Antibody Fv variants against a Paenibacillus HRDC domain-containing protein

The surface covered by this antibody Fv was a helical face of an HRDC domain-containing protein from Paenibacillus, with hydrophobic side chains set among acidic and basic ones. All structures were predicted, and effects on binding were inferred from their computed interfaces, not measured.

Target sequence: TGGSSGRRDRSRVRDLSPSAVNETVFEQLRLIRRELAGREHVPSYIIFNDATLREMSVVCPQTEAEMLRVKGVGEVKYRKYGKPFLEFFQNEM

Starting Fv: VH: EVKLVESGGGLVKPGGSLKLSCAASGFIFIVADMSWVRQTADKRLEWVASIRFVGKTYYSGSVKGRFTISRDIARNILYLQMSSLRSEDTAMYYCARLALGYNYFEYWGQGTLVTVSA VL: DVVVTQTPLSLPVSLGDQASISCRSSQSLLDSYGDNLLEWYLQKPGQSPKLLIYKASNRFSGVPDRFSGSGSGTDFTLKISRVEAEDLGVYYCFQSLHLPLTFGGGTKLEIK

Folding the sequences together gives this model.
């Protein structure tokens, strides 16, 4: 019973190893991108390239302003595609 | 091709319960936002409930506390559990897929009829 | 709740006519990003509704260019430049900014 109180802390210490956490987040962002690319009938890199998604996974933006600071996320792309990525971070991170 | 097929409608007495299903295909269901929308006999349309891909749920005031939207991601099924049904819940119930990141409906199913009558 | 009011309720036309439908919202539909979150749907007889216009002025995939949407804030218009038989049915505007999400009462486009 004593282990349950540390779940969030355990995630910060153990599950937040930089490469493991970043890869899990990155793969979820790639899934969102794949669905958007399918709906828009464009290659995935038109949405956001991998470097941009990897930077998102490191920054974990919680606001529009933070998202717009990610390299490759400008106002035009954010308005077109950015909301579901920000929503992911606001609700899962 | 996006395909949404509702089922589970029927005749039910006031106070009763019914569970609607919507089988979905043609898109990645786990990153989709989904809704139920209903249409009464007078042709008025009413948003009922939504579930965002992150799992958050939203309900119209007329159904909150009585209806539960949920999904089975592995089977690509959206559900609407309806309880404490009233005559004003009589409607054609549509499953709809939302534009990702927004609250408007891009695709609709063909609907399933729910009739609540003594 | 945000009330969205359509006029007219019934719009008899001859084929080839221009048709215009008005939608007025009790609150602004302009979001913080500059988008007007108002949509237009068409429900043809015996069918489910289908999206025509999203965010006030954008045609959805497969929608003919004779359909156009305009407006901002609280006042919006759907225009059909040359009505065809396949355009007949009930048109709904829908506001997608404020919870609860709300539809207009519908405008029936029908032959004179």
């Amino acid at each position: 019973t004593g282990g349950s109180s540390g779940r969030r802390d355990r995630s910060r210490v153990r599950d937040l190893s930089p490469s493991a956490v970043n890869e899990t987040v990155f793969e979820q962002l790639r899934l969102i991108r794949r669905e958007l690319a399918g709906r828009e009938h464009v290659p995935s890199y038109i949405i956001f390239n991998d470097a941009t998604l990897r930077e998102m996974s490191v920054v974990c933006p919680q606001t529009e302003a933070e998202m717009l600071r990610v390299k490759g996320v400008g106002e035009v792309k954010y308005r077109k595609y950015g909301k579901p990525f920000l929503e992911f971070f606001q609700n899962e991170m | 091709e996006v395909k949404l097929v509702e089922s589970g409608g029927g005749l039910v007495k006031p106070g009763g319960s019914l569970k609607l299903s919507c089988a979905a295909s043609g898109f990645i269901f786990i990153v989709a936002d989904m809704s139920w929308v209903r249409q009464t006999a007078d042709k008025r349309l009413e948003w009922v409930a939504s579930i965002r891909f992150v799992g958050k749920t939203y309900y119209s005031g007329s159904v909150k506390g009585r209806f539960t939207i949920s999904r089975d991601i592995a089977r690509n099924i959206l559900y609407l559990q309806m309880s404490s049904l009233r005559s004003e819940d009589t409607a054609m119930y549509y499953c709809a897929r939302l534009a990702l990141g927004y609250n408007y409906f891009e695709y609709w199913g063909q609907g399933t009829l729910v009739t609540v009558s003594a | 709740d945000v009330v969205v009011t359509q006029t007219p309720l019934s719009l008899p036309v001859s084929l080839g006519d221009q048709a215009s439908i008005s939608c007025r919202s009790s609150q602004s539909l302009l979001d913080s990003y500059g988008d007007n979150l108002l949509e237009w749907y068409l429900q043809k007889p015996g069918q489910s509704p289908k999206l025509l216009i999203y965010k006030a002025s954008n045609r959805f995939s497969g929608v003919p260019d004779r359909f156009s949407g305009s407006g901002s804030g609280t006042d919006f218009t759907l225009k059909i430049s040359r009505v065809e038989a396949e355009d007949l049915g009930v048109y709904y505007c829908f506001q997608s900014l404020h919870l609860p999400l709300t539809f207009g009462g519908g405008t029936k486009l029908e032959i004179k």

Binder residues are marked HC (heavy chain) or LC (light chain) and numbered sequentially along each chain; unmarked residues belong to the target. Each variant was built on and compared with the reference, the best design up to that point.

HC Y102D was predicted to improve binding. In CDR-H3, the tyrosine had rested against Lys83 and hydrogen-bonded to the Arg79 backbone. Aspartate traded these contacts for a salt bridge with Lys83, suggesting that this basic spot preferred an opposite charge to a ring. The variant became the reference.

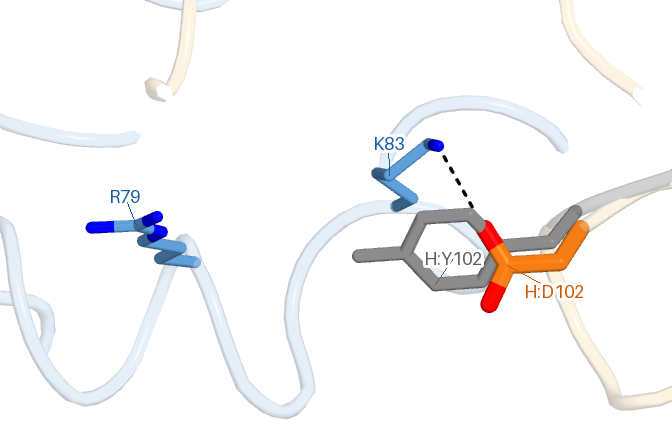
HC Y102D beside Arg79 and Lys83, with the old side chain gray, the new one orange and target residues blue. Throughout, dashed lines are the polar contacts of just the one model drawn; the text goes by what most predictions agree on, which may be fewer bonds.

LC Y33L was expected to enhance affinity and was carried forward. Leucine gave up the tyrosine's contacts with Glu64 but still packed against Tyr78 and Arg79 and kept the backbone hydrogen bond to Arg79. Its smaller size may have let CDR-L1 settle, since LC Asp31 gained a salt bridge with Lys83, while LC Gly34 and LC Asp35 both reached Arg79.

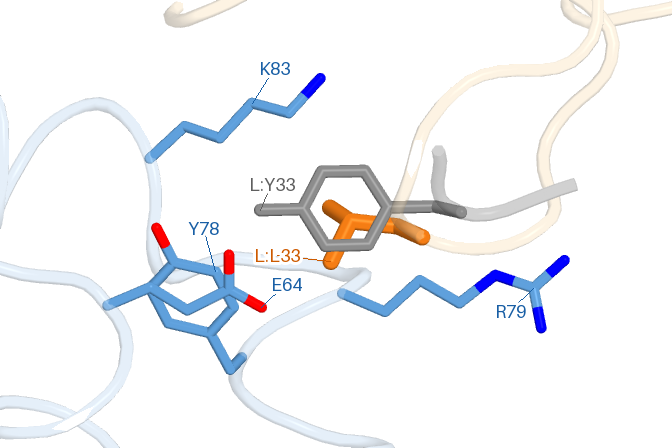
LC Y33L with Glu64, Tyr78, Arg79 and Lys83.

For HC F53R, the predicted effect was strongly negative. This CDR-H2 phenylalanine had lain against Ile32, Pro84 and Phe88. Arginine stayed on Pro84, hydrogen-bonded to its backbone and paired with Glu87, but left Ile32 and Phe88. The polar gains apparently could not replace that hydrophobic packing.

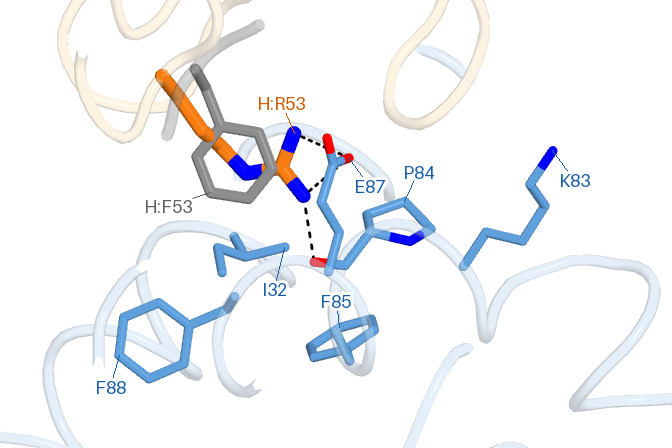
HC F53R with Ile32, Lys83, Pro84, Phe85, Glu87 and Phe88.

HC Y58D left predicted binding essentially unchanged. Neither side chain at this CDR-H2 position touched the target consistently, which probably explained the indifference, although LC Asp35 lost its packing on Arg79. The swap was not kept.

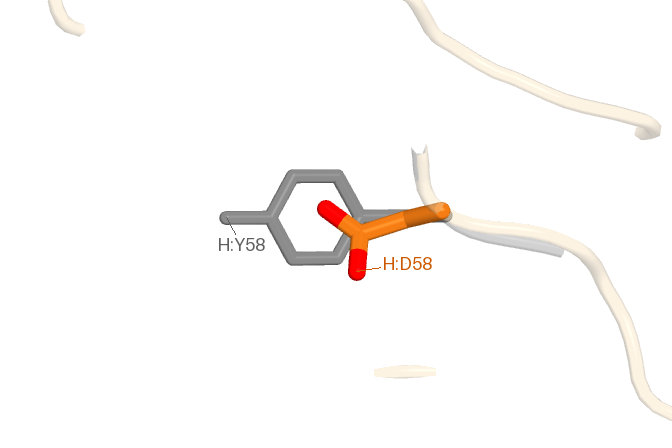
HC Y58D, with no target residue near enough to be drawn.

HC L100F was predicted to impair binding severely. The CDR-H3 leucine had fitted against Leu36 and Pro84, and phenylalanine additionally reached Ile32, Glu35 and Arg39. However, LC Leu33 and LC Asp35 each lost an interaction with Arg79, so the larger ring may have nudged the Fv out of position.

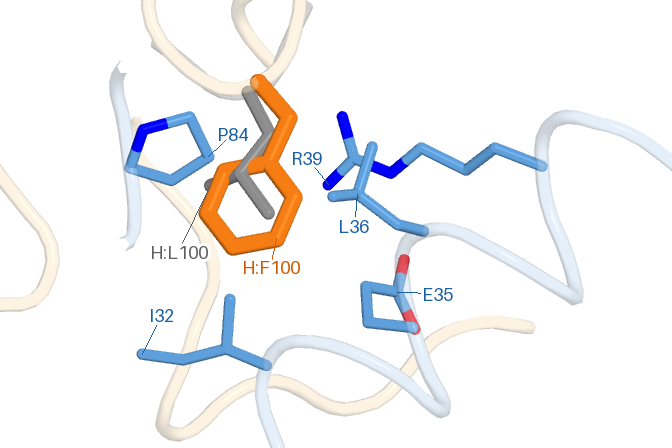
HC L100F with Ile32, Glu35, Leu36, Arg39 and Pro84.

With HC I28W, affinity was expected to fall sharply. The CDR-H1 isoleucine had packed on Arg34 and Glu35, with a backbone hydrogen bond to the latter; tryptophan retained only Arg34. Despite some gains elsewhere, HC Arg97 lost its salt bridge with Glu35 and HC Phe53 came off Phe88. The bulky indole seemed to disturb neighboring loops.

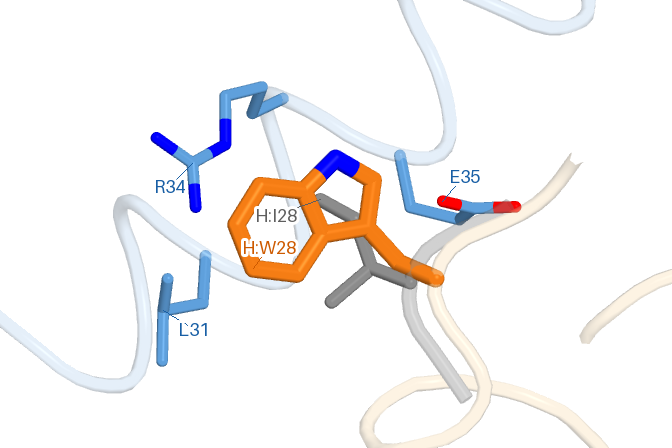
HC I28W with Leu31, Arg34 and Glu35.

HC R52Y + F53V had a large negative predicted effect. The pair removed the arginine that bridged to Glu87 and shrank the side chain covering Ile32, Pro84 and Phe88. The complex could not be modelled reliably, so new contacts were unknown and neither swap could be singled out.

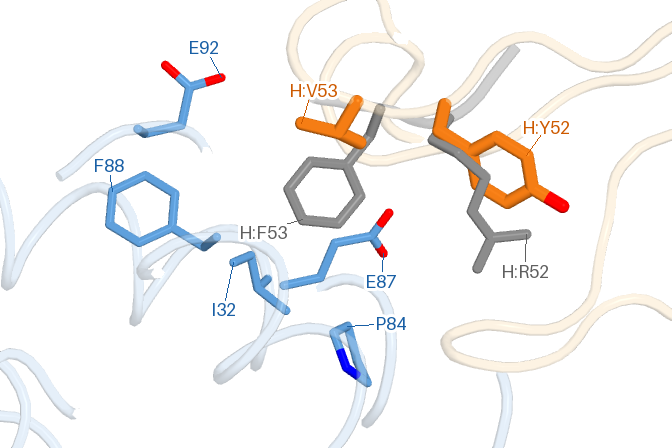
HC R52Y + F53V laid onto the reference pose, with Ile32, Pro84, Glu87, Phe88 and Glu92.

HC I28T + V54I was expected to reduce affinity greatly. Threonine hydrogen-bonded to Glu35 but lacked the isoleucine's packing on Arg34 and Glu35, and the bridge from HC Arg97 to Glu35 again disappeared. In CDR-H2, HC Ile54 touched Glu87 and Asn91 as valine had. The contacts pointed toward HC position 28, though neither swap was tested alone.

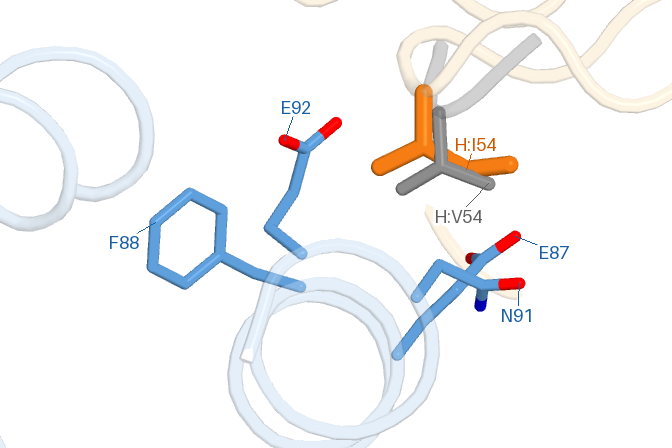
HC V54I with Glu87, Phe88, Asn91 and Glu92.

Predicted binding was much poorer with HC A32G + A99W. Both alanines, in CDR-H1 and CDR-H3 respectively, had only grazed Arg39. Glycine did likewise, whereas tryptophan pressed against Arg39 and Glu40, and LC Asp35 slipped off Arg79. Crowding by the indole or extra flexibility from glycine could have been responsible.

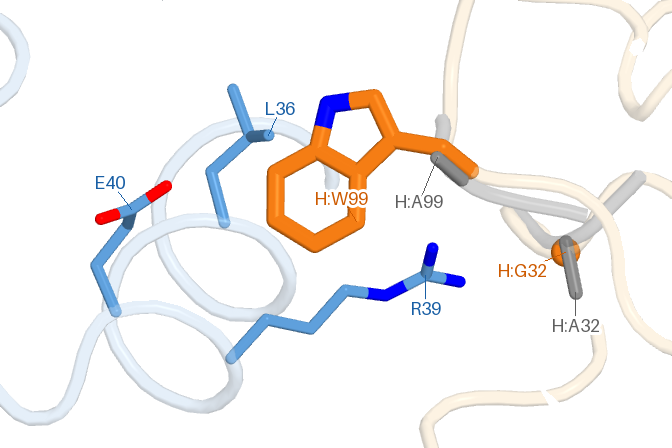
HC A32G + A99W with Leu36, Arg39 and Glu40.

HC G101R was predicted to impair binding heavily. The CDR-H3 glycine had just brushed Lys83 and Pro84, and the arginine variant gave no dependable pose. A long cationic side chain plausibly lacked room there and was repelled by Lys83.

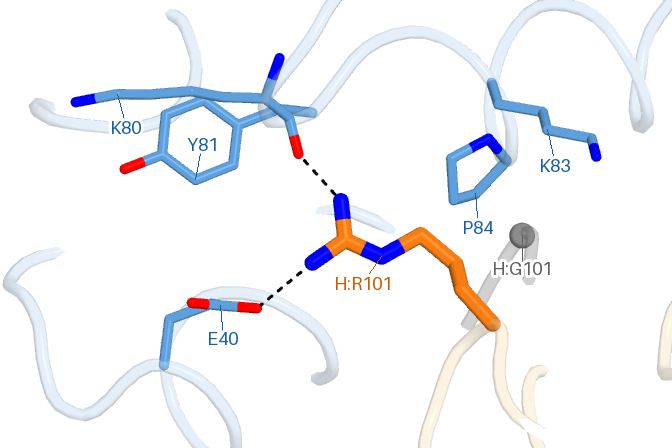
HC G101R with Glu40, Lys80, Tyr81, Lys83 and Pro84.

The predicted effect of HC I30A + N103Y was positive, and both swaps entered the reference. Alanine in CDR-H1 made only glancing contact with Leu31, like the isoleucine before it, and neither residue at HC position 103 in CDR-H3 engaged the target steadily. The contacts did not explain the gain or show which swap produced it.

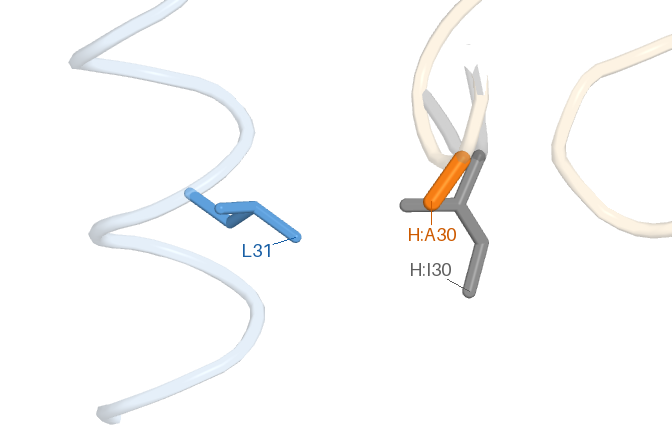
HC I30A with Leu31.

LC D35R was expected to reduce affinity substantially. In the reference, this CDR-L1 aspartate formed a salt bridge with Arg79; arginine lost it and put a positive charge near Lys83. The bridge from LC Asp31 to Lys83 and the backbone hydrogen bond from LC Gly34 to Arg79 also went. Charge reversal likely unsettled the loop on this basic patch.

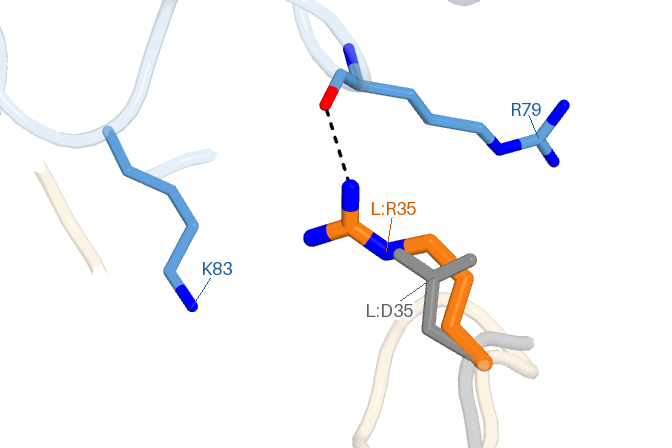
LC D35R with Arg79 and Lys83.

HC L98N + LC L33K was predicted to impair binding. In CDR-H3, asparagine preserved the leucine's backbone hydrogen bond to Arg39. Lysine formed salt bridges with Glu64 and Glu75 but stopped packing on Tyr78 and Arg79, and LC Asp31 lost its bridge to Lys83. The LC swap changed more contacts, but this variant could not separate the two.

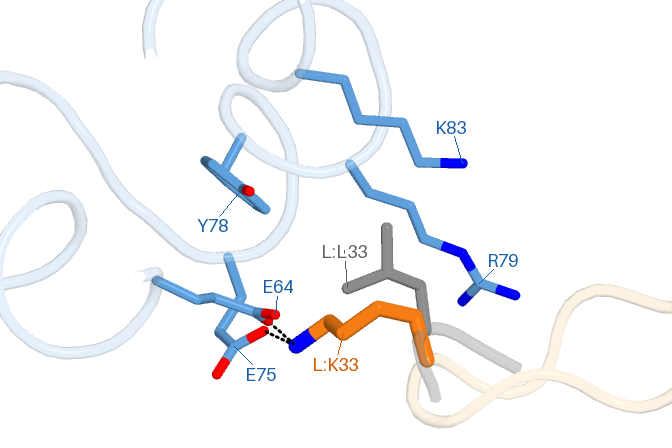
LC L33K with Glu64, Glu75, Tyr78, Arg79 and Lys83.

For LC L33R, the predicted effect was negative. Like lysine, arginine kept the backbone hydrogen bond to Arg79 and paired with Glu64 and Glu75, abandoning the leucine's packing on Tyr78 and Arg79. As a lone swap, it suggested that this packing was worth more than salt bridges, which must compete with water.

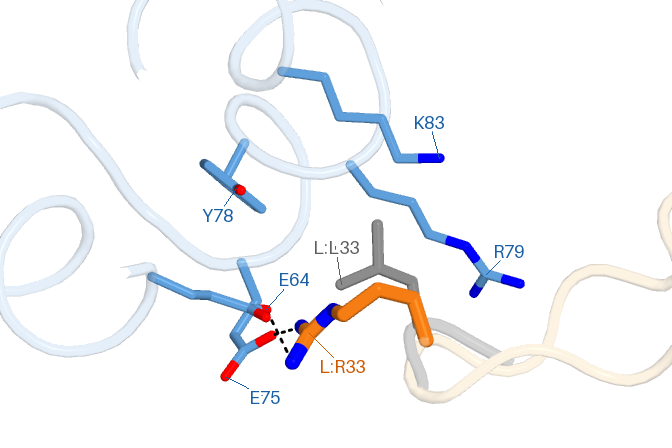
LC L33R with Glu64, Glu75, Tyr78, Arg79 and Lys83.

A steep drop in affinity was expected for HC V31I + F53N. The CDR-H1 valine had nestled against Leu31, Ile32 and Glu35, and the phenylalanine against Ile32, Pro84 and Phe88. No trustworthy pose emerged. Losing the ring was a plausible cause, as in the other HC Phe53 variants, but the larger isoleucine may have contributed.

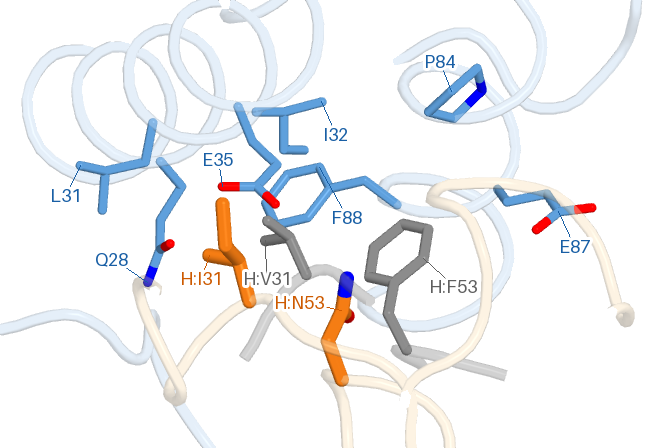
HC V31I + F53N with Gln28, Leu31, Ile32, Glu35, Pro84, Glu87 and Phe88.

HC V54N was predicted to weaken binding greatly. Valine had packed on Glu87 and Asn91; asparagine kept Asn91 but exchanged the Glu87 packing for a hydrogen bond to its backbone. LC Gly34 also lost its bond to Arg79. The site seemed to prefer nonpolar contact, although the variant containing isoleucine showed that this was no guarantee.

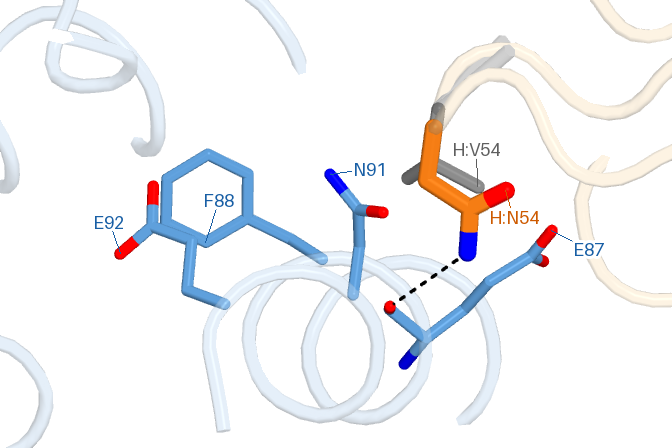
HC V54N with Glu87, Phe88, Asn91 and Glu92.

The best design overall carried HC I30A + Y102D + N103Y and LC Y33L. Its interface was modelled with confidence, and it was predicted to bind far better than the starting Fv.

Final Fv: VH: EVKLVESGGGLVKPGGSLKLSCAASGFIFAVADMSWVRQTADKRLEWVASIRFVGKTYYSGSVKGRFTISRDIARNILYLQMSSLRSEDTAMYYCARLALGDYYFEYWGQGTLVTVSA VL: DVVVTQTPLSLPVSLGDQASISCRSSQSLLDSLGDNLLEWYLQKPGQSPKLLIYKASNRFSGVPDRFSGSGSGTDFTLKISRVEAEDLGVYYCFQSLHLPLTFGGGTKLEIK

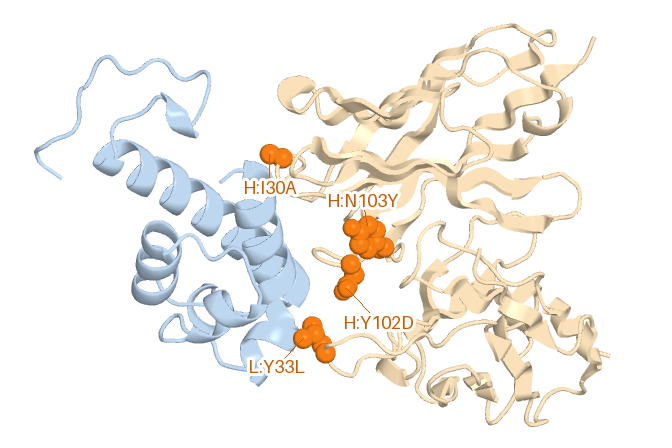
The final complex, with the target pale blue, the binder pale orange and side chains that differ from the start as orange spheres.

The predictions favored close-fitting nonpolar side chains on the hydrophobic surface: aromatic HC Phe53 on Ile32, Pro84 and Phe88, HC Leu100 on Leu36 and Pro84, and HC Val31 on Leu31 and Ile32. Modest aliphatic residues also suited the edges, with HC Ile28 on Arg34 and Glu35, HC Val54 on Glu87 and Asn91, and LC Leu33 on Tyr78 and Arg79.

Around these, the models favored complementary charge. Acidic HC Asp102 and LC Asp31 met Lys83, and LC Asp35 met Arg79. The bridges from HC Arg52 to Glu87, HC Arg97 to Glu35 and HC Glu106 to Arg39 were retained but never tested by single swaps. The predictions argued against bulky rings at HC positions 28 and 100, positive charge near Arg79 and Lys83, and trading established packing for new hydrogen bonds or salt bridges.